# Designing a nanobody against bacterial acylphosphatase

The target is a bacterial acylphosphatase: MERLAVRFTGLVQGVGFRMTAQAVAKDLRLTGWVRNEADGSVLMHVQGPPEVLARCLEQIPRKTFGRVDNAQSSPLPVERDETGFEIRH

The starting nanobody, numbered sequentially along its chain: QVQLVETGGGLVQAGGSLRLSCAASGRLFALLPVAWFRQAPGTEREFVALISFAGRTNYADSVKGRFVISRDNDKNMAYLQMNSLKSEDTAIYYCGASNSWHRDGFGNPDKYNYWGQGTQVTVSS

Structure prediction before any mutation:
């Protein structure tokens, strides 16, 4: 069980990106949240097994109607008892 | 932190094969794009091959059809299978890894955060 902060840049706001990220994460049974940032990027916190996290990070850029130019990841402490994957504002 | 160590270099005759290994330390290796670069004396580091964290691959034109990059995330390993070796393949081969996935510019060594020490490959005629 690992947790990541992932920052997506590119054409990622105003294109349904957070909905895509939520759908992918839910299908993979990952927990966390995704939020638009003031600088035009999208920040995601996502938690699950490392191999499932890798699948998530591969699928989101493929399924978005936007365009991901870069995805920067950093490790985070695991959140105990987290459920679901939400869109935050 | 990720530490990378290359092994498997050596002397091989032209037309031969060699398999390079990149051993990684760190629990998050499965989440990093990994690439091989090479450098001959008097040249800049040249992109060879990339494997994403999900297993998608890219190759330099000079090695397509001859080299195969792969990874084993359970063992924290990446590999470069080099077949049909030519004298121009002689170089120090470096394994690199990145905290970031990039749509473009993955052939730029500045996009990689972690490097091994390199392993020498020498192809004799």
């Amino acid at each position: 069980m690992e947790r990541l902060a992932v920052r997506f840049t590119g054409l990622v706001q105003g294109v349904g990106f957070r909905m895509t990220a939520q759908a992918v994460a839910k299908d993979l049974r990952l927990t966390g949240w995704v939020r638009n940032e003031a600088d035009g990027s999208v920040l995601m916190h996502v938690q699950g097994p490392p191999e499932v996290l890798a699948r998530c990070l591969e699928q989101i850029p493929r399924k978005t109607f936007g365009r991901v130019d870069n995805a920067q990841s950093s490790p985070l402490p695991v959140e105990r008892d987290e459920t679901g994957f939400e869109i935050r504002h | 932190q990720v530490q990378l160590v290359e092994t498997g270099g050596g002397l091989v005759q032209a037309g031969g094969s060699l398999r390079l290994s990149c051993a990684a330390s760190g629990r998050l290796f499965a989440l990093l794009p990994v690439a091989w670069f090479r450098q001959a004396p008097g040249t800049e580091r040249e992109f060879v091959a990339l494997i994403s964290f999900a297993g998608r691959t890219n190759y330099a034109d000079s090695v397509k059809g001859r080299f195969v990059i792969s990874r084993d995330n359970d063992k924290n390993m990446a590999y470069l299978q080099m077949n049909s070796l030519k004298s121009e393949d002689t170089a120090i081969y470096y394994c690199g890894a990145s905290n970031s996935w990039h749509r473009d510019g993955f052939g730029n060594p500045d996009k990689y955060n972690y490097w091994g020490q390199g392993t020498q490959v020498t192809v004799s005629s």

All structures and binding effects here are computed predictions that experiments would have to confirm.

## CDR1 and CDR3 along the target's strands

Binder L31, in CDR1, rests against target L4, L53 and A54. Would the nanobody bind better or worse after L31P? Worse, the prediction says. Of those partners, proline keeps only A54, and binder R27 loses its salt bridge to target E2. Proline's backbone-bound ring probably suits this hydrophobic patch poorly, and the starting design remains the parent sequence.

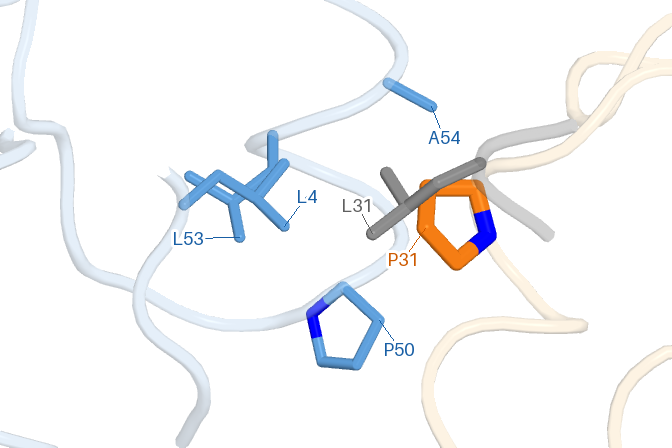
L31P near target L4, P50, L53 and A54, with the old side chain gray, the new one orange and target residues blue. Only one of the repeated predictions is pictured each time, with dashes for its possible hydrogen bonds; the text follows the consensus of the predictions, so the two can differ.

In CDR3, N99 makes backbone hydrogen bonds with target S73, and H102 hydrogen-bonds to target N70. Is binding impaired by N99W/H102Y? Not at all; it is predicted to be enhanced, and this candidate becomes the parent sequence. W99 keeps the backbone pairing and lies against target S73 and P75, while Y102 leans on N70. Added aromatic packing may explain the gain, though this candidate cannot divide the credit.

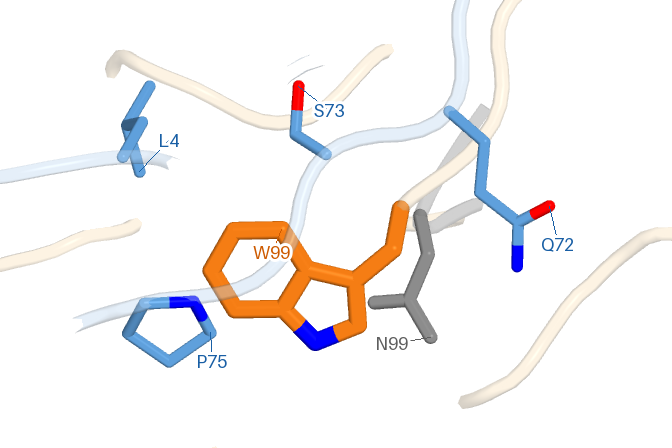
N99W with target L4, Q72, S73 and P75.

Alongside W99, binder R103 lies against target R67 and D69 and pairs with the D69 backbone. Is binding preserved in the W99Y/R103I variant? No, predicted binding drops sharply. Both new residues merely graze the target, their backbone hydrogen bonds are gone, and binder W101 loses contact with target V68. CDR3 seems to loosen from the strand, and either substitution could be responsible.

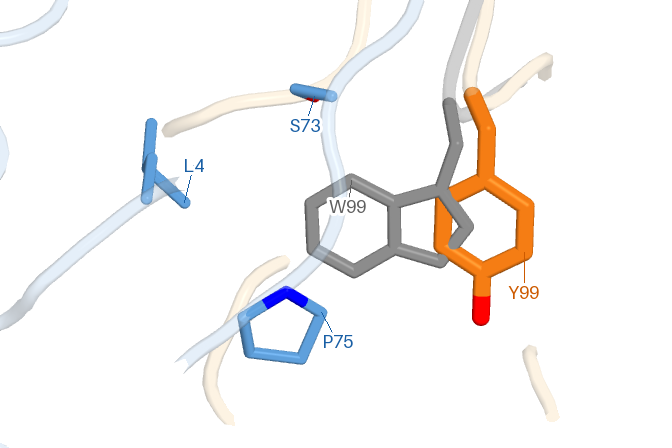
W99Y with target L4, S73 and P75.

Binder L28, in CDR1, touches target E2 and P75. Would binding be better or worse after L28H? Neither; it should be similar. Histidine keeps the P75 contact without the one to E2, suggesting some tolerance for polarity here. The parent sequence keeps its leucine.

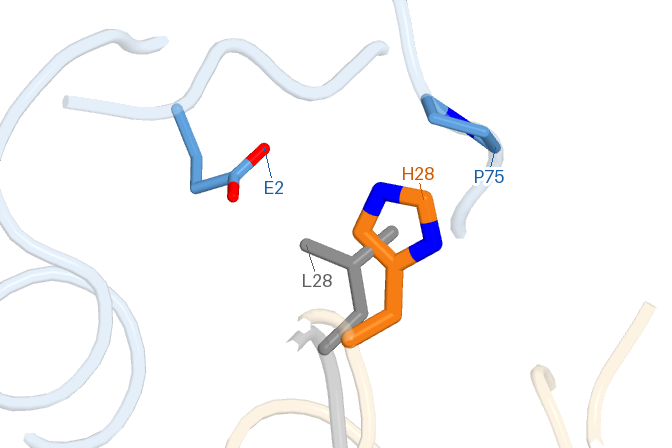
L28H with target E2 and P75.

## CDR2 on the helix, CDR3 on the strand

In CDR2, S52 has no lasting target contact, while F53 sits against A54, L57 and E58 of the target helix. Does S52G/F53Y impair binding? No, modelled binding improves, and both substitutions are carried forward. Y53 covers target L57 and E58, G52 makes no steady contact, and binder A30 now meets target P50. Glycine may let the loop settle, or tyrosine may suit a partly polar surface, but the contacts do not decide between them.

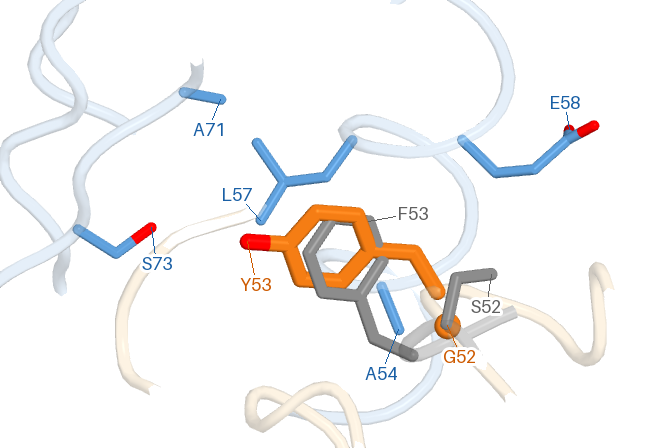
S52G/F53Y with target A54, L57, E58, A71 and S73.

Binder W101 packs against target V68 and makes backbone hydrogen bonds with target N70 and A71. Is binding preserved with W101A? No, it is expected to be reduced. Alanine retains only the A71 backbone pairing, and binder A30 and L31 lose touch with target P50. Although binder R103 picks up V68, the large indole appears to provide an anchor that a methyl group cannot.

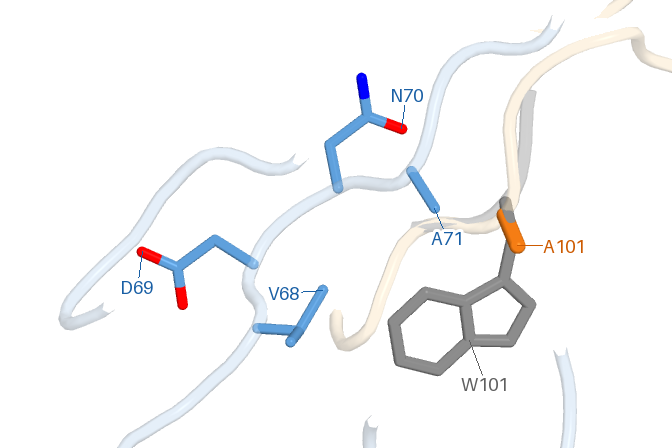
W101A with target V68, D69, N70 and A71.

L28 contacts target E2 and P75, and W99 covers target S73 and P75. Would the nanobody fare better or worse after L28T/W99S? Worse, by prediction. T28 hydrogen-bonds to target E2 and touches P50, while S99 keeps the backbone pairing with S73. Neither covers P75, and binder R27 loses its salt bridge. Lost nonpolar packing plausibly outweighs the new hydrogen bonds, though the substitutions are not tested separately.

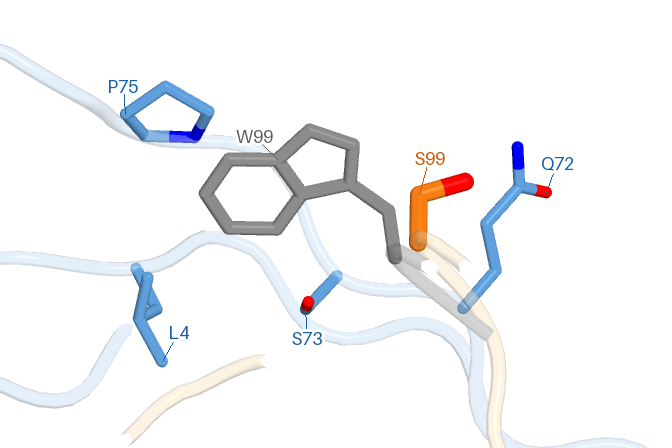
W99S with target L4, Q72, S73 and P75.

## CDR1 between helix and strand

In the parent sequence, L31 now nestles among target L4, P50, L53 and A54. Is binding impaired by L31F? Yes, severely, according to the prediction. Phenylalanine reaches target E2 but leaves A54, while binder A30 loses target P50 and binder Y53 loses target E58. The ring is probably too bulky, shifting nearby loops off their contacts.

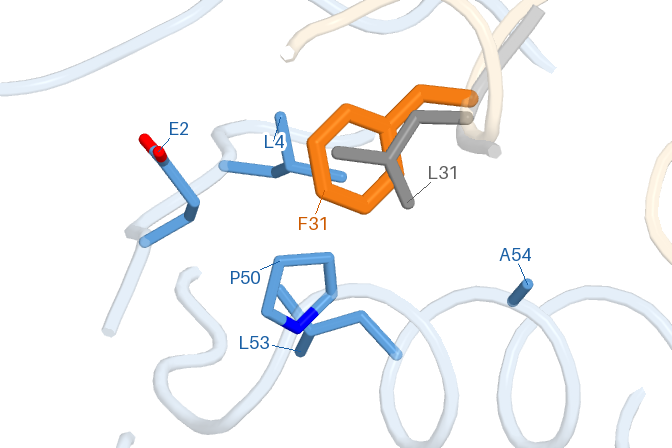
L31F with target E2, L4, P50, L53 and A54.

Beyond the patch that L31 occupies, binder R56 in CDR2 forms a salt bridge with target E58 but sits near the like-charged target R62. Is binding preserved in the L31F/R56L variant? No, computed binding is far weaker. L56 touches target E58 and R62, giving up both the attraction and the repulsion, and F31 again trades A54 for E2. Since L31F alone already does so poorly, this shows only that R56L fails to rescue it.

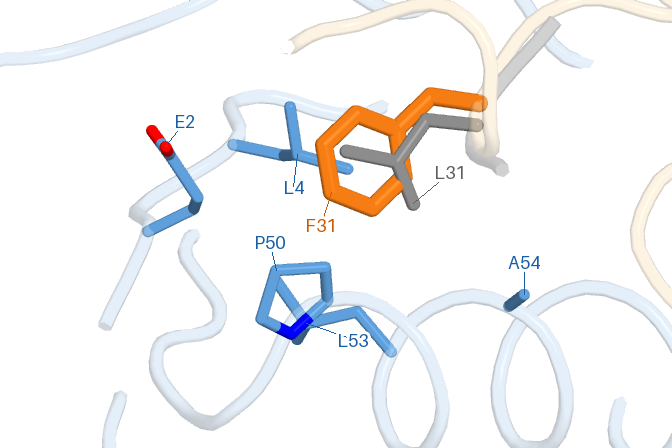
L31F, from the L31F/R56L candidate, with target E2, L4, P50, L53 and A54.

With L31 still against target L4, P50, L53 and A54, would binding be better or worse after L31V? Better, in the model, so valine enters the parent sequence. It gives up P50 but holds L4, L53 and A54, and binder L28 now reaches target L4 too. A compact branched side chain likely lets CDR1 fit more snugly without proline's backbone constraints.

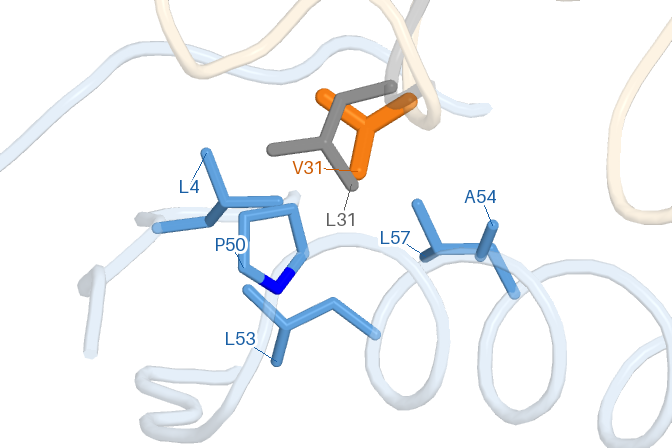
L31V with target L4, P50, L53, A54 and L57.

Binder A30 touches target P50, next to V31 on target L4, L53 and A54. Does A30L/V31Y impair binding? Yes, the predicted loss is large. L30 still meets P50, and Y31 hydrogen-bonds to target E2, but Y31 leaves A54 and binder L28 loses target E2 and L4. The resemblance to L31F suggests crowding by the ring, although L30 may contribute.

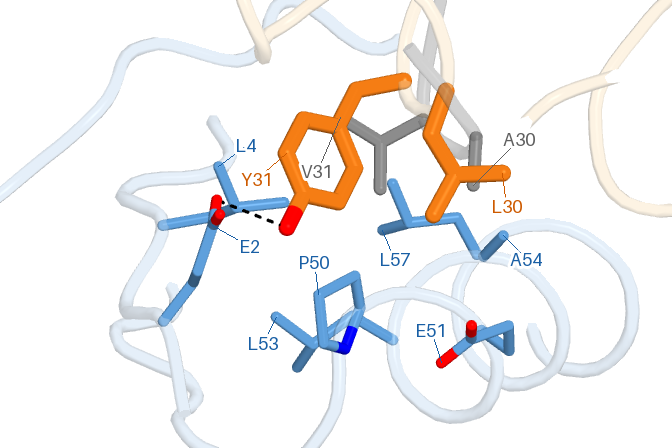
A30L/V31Y with target E2, L4, P50, E51, L53, A54 and L57.

V31 fills its hydrophobic patch, whereas binder S100 only brushes target N70, A71 and Q72. Is binding preserved with V31P/S100R? No, it is predicted to be much reduced. The candidate yields no reliable bound structure, so contacts cannot explain the result. Proline's earlier showing makes it a suspect, without clearing arginine.

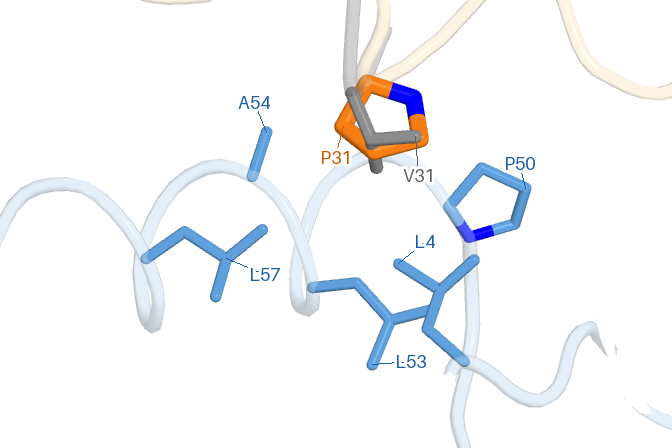
V31P with target L4, P50, L53, A54 and L57.

## The aromatic contacts of CDR2 and CDR3

Binder Y53 lies on target L57 and E58, and binder W101 on target V68. Would binding be better or worse after Y53K/W101G? Far worse, the calculation suggests. The nanobody cannot be placed on the target with any certainty. Removing both rings probably sacrifices too much packing, in line with W101A, but lysine's own effect is unknown.

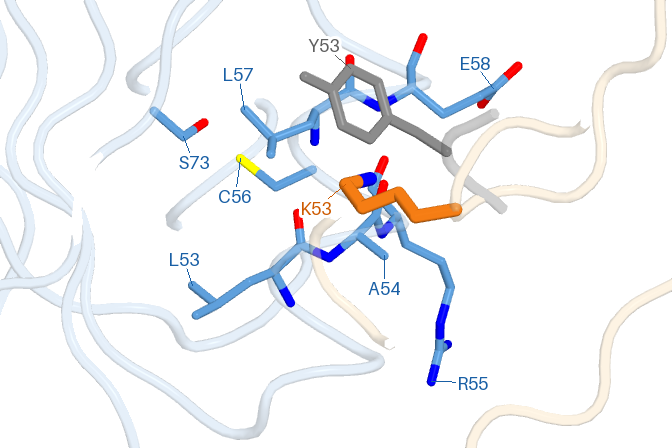
Y53K, laid onto the parent sequence's pose, with target L53, A54, R55, C56, L57, E58 and S73.

Binder Y102 leans on target N70. Is binding impaired by the reversion Y102H? No, it is predicted to be preserved. Histidine replaces the packing with a hydrogen bond to N70, and the two seem to serve about equally. This points to W99 as the likelier source of the N99W/H102Y gain. The parent sequence keeps Y102.

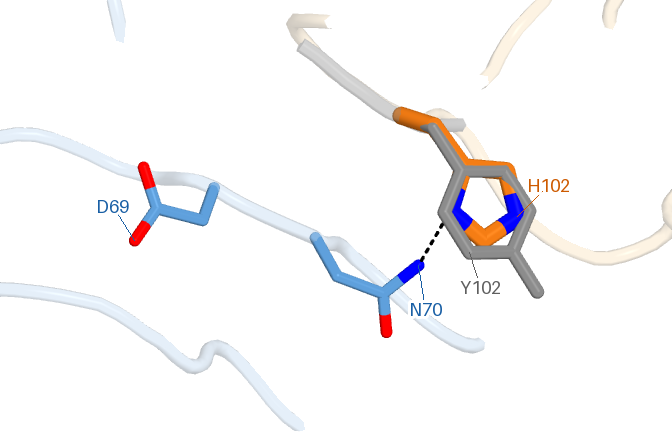
Y102H with target D69 and N70.

S100 skims target N70, A71 and Q72, while Y102 rests on N70. Is binding preserved in the S100W/Y102R variant? No, modelled binding is reduced. W100 lies against target N70 and Q72, and R102 both touches and hydrogen-bonds to N70, yet binder W101 loses its backbone hydrogen bond there. The longer side chains may disturb the loop's fit, with neither singled out.

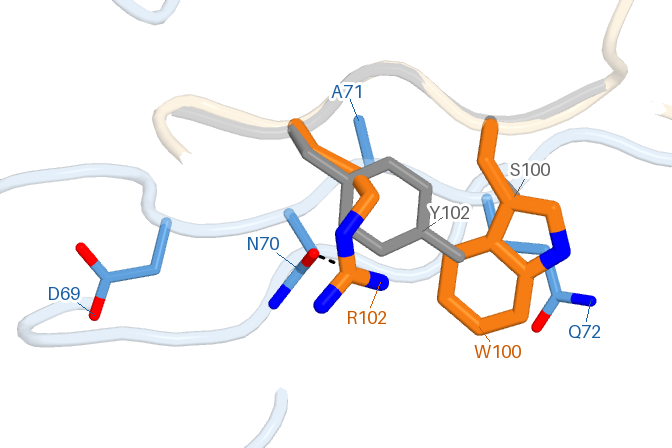
S100W/Y102R with target D69, N70, A71 and Q72.

Binder A54, in CDR2, touches target R55 and E58, and Y102 contacts target N70. Would binding be better or worse after A54L/Y102E? Neither; it is expected to be similar, and the parent sequence stands. L54 also reaches target A54, and E102 hydrogen-bonds to N70. Both sites seem accommodating, although opposing effects could cancel.

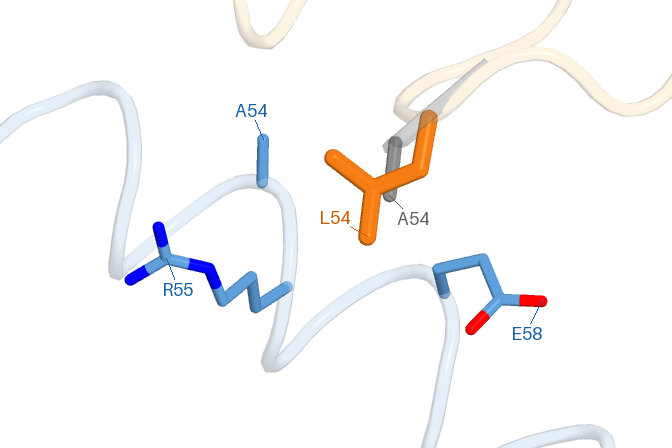
Binder A54L with target A54, R55 and E58.

Y53 covers target L57 and E58, while Y102 sits against target N70. Is binding impaired by Y53D/Y102R? Yes, heavily so in the prediction. D53 touches only target A54, whereas R102 stays on N70. Aspartate removes the ring and brings negative charge toward target E58, a likely penalty, though R102 appears only in weaker candidates and may share the blame.

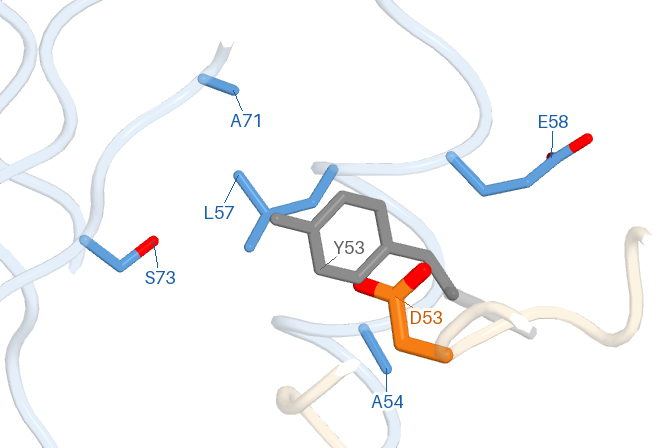
Y53D with target A54, L57, E58, A71 and S73.

## What this target asks of a binder

The best design carries L31V/S52G/F53Y/N99W/H102Y. It has a confidently modelled interface and is predicted to bind far better than the starting nanobody.

Its sequence: QVQLVETGGGLVQAGGSLRLSCAASGRLFAVLPVAWFRQAPGTEREFVALIGYAGRTNYADSVKGRFVISRDNDKNMAYLQMNSLKSEDTAIYYCGASWSWYRDGFGNPDKYNYWGQGTQVTVSS

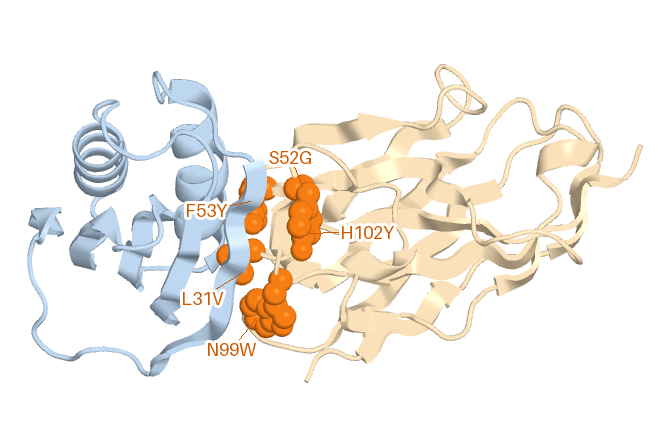
The final complex, with the target pale blue, the binder pale orange and side chains that differ from the start as orange spheres.

On the helix side, the predictions favor a compact, branched hydrophobe at binder position 31, with valine best against target L4, L53 and A54. They also favor an aromatic ring at 53 over target L57 and E58, with the best design pairing Y53 with G52. Nearby, binder R27 keeps its salt bridge to target E2.

Along the strand, they favor backbone pairing from binder positions 99, 101 and 103 to target S73, A71 and D69, supported by W99 over target P75 and W101 over target V68. Binder positions 28, 54 and 102 appear more forgiving.

The predictions argue against proline or aromatic rings at 31 and against shrinking W101. Less directly, since these come from paired substitutions, they discourage charge at 53, smaller residues at 99, isoleucine at 103, bulk at 100 and arginine at 102. They give little reward for a new hydrogen bond that comes at the expense of existing packing or backbone pairing.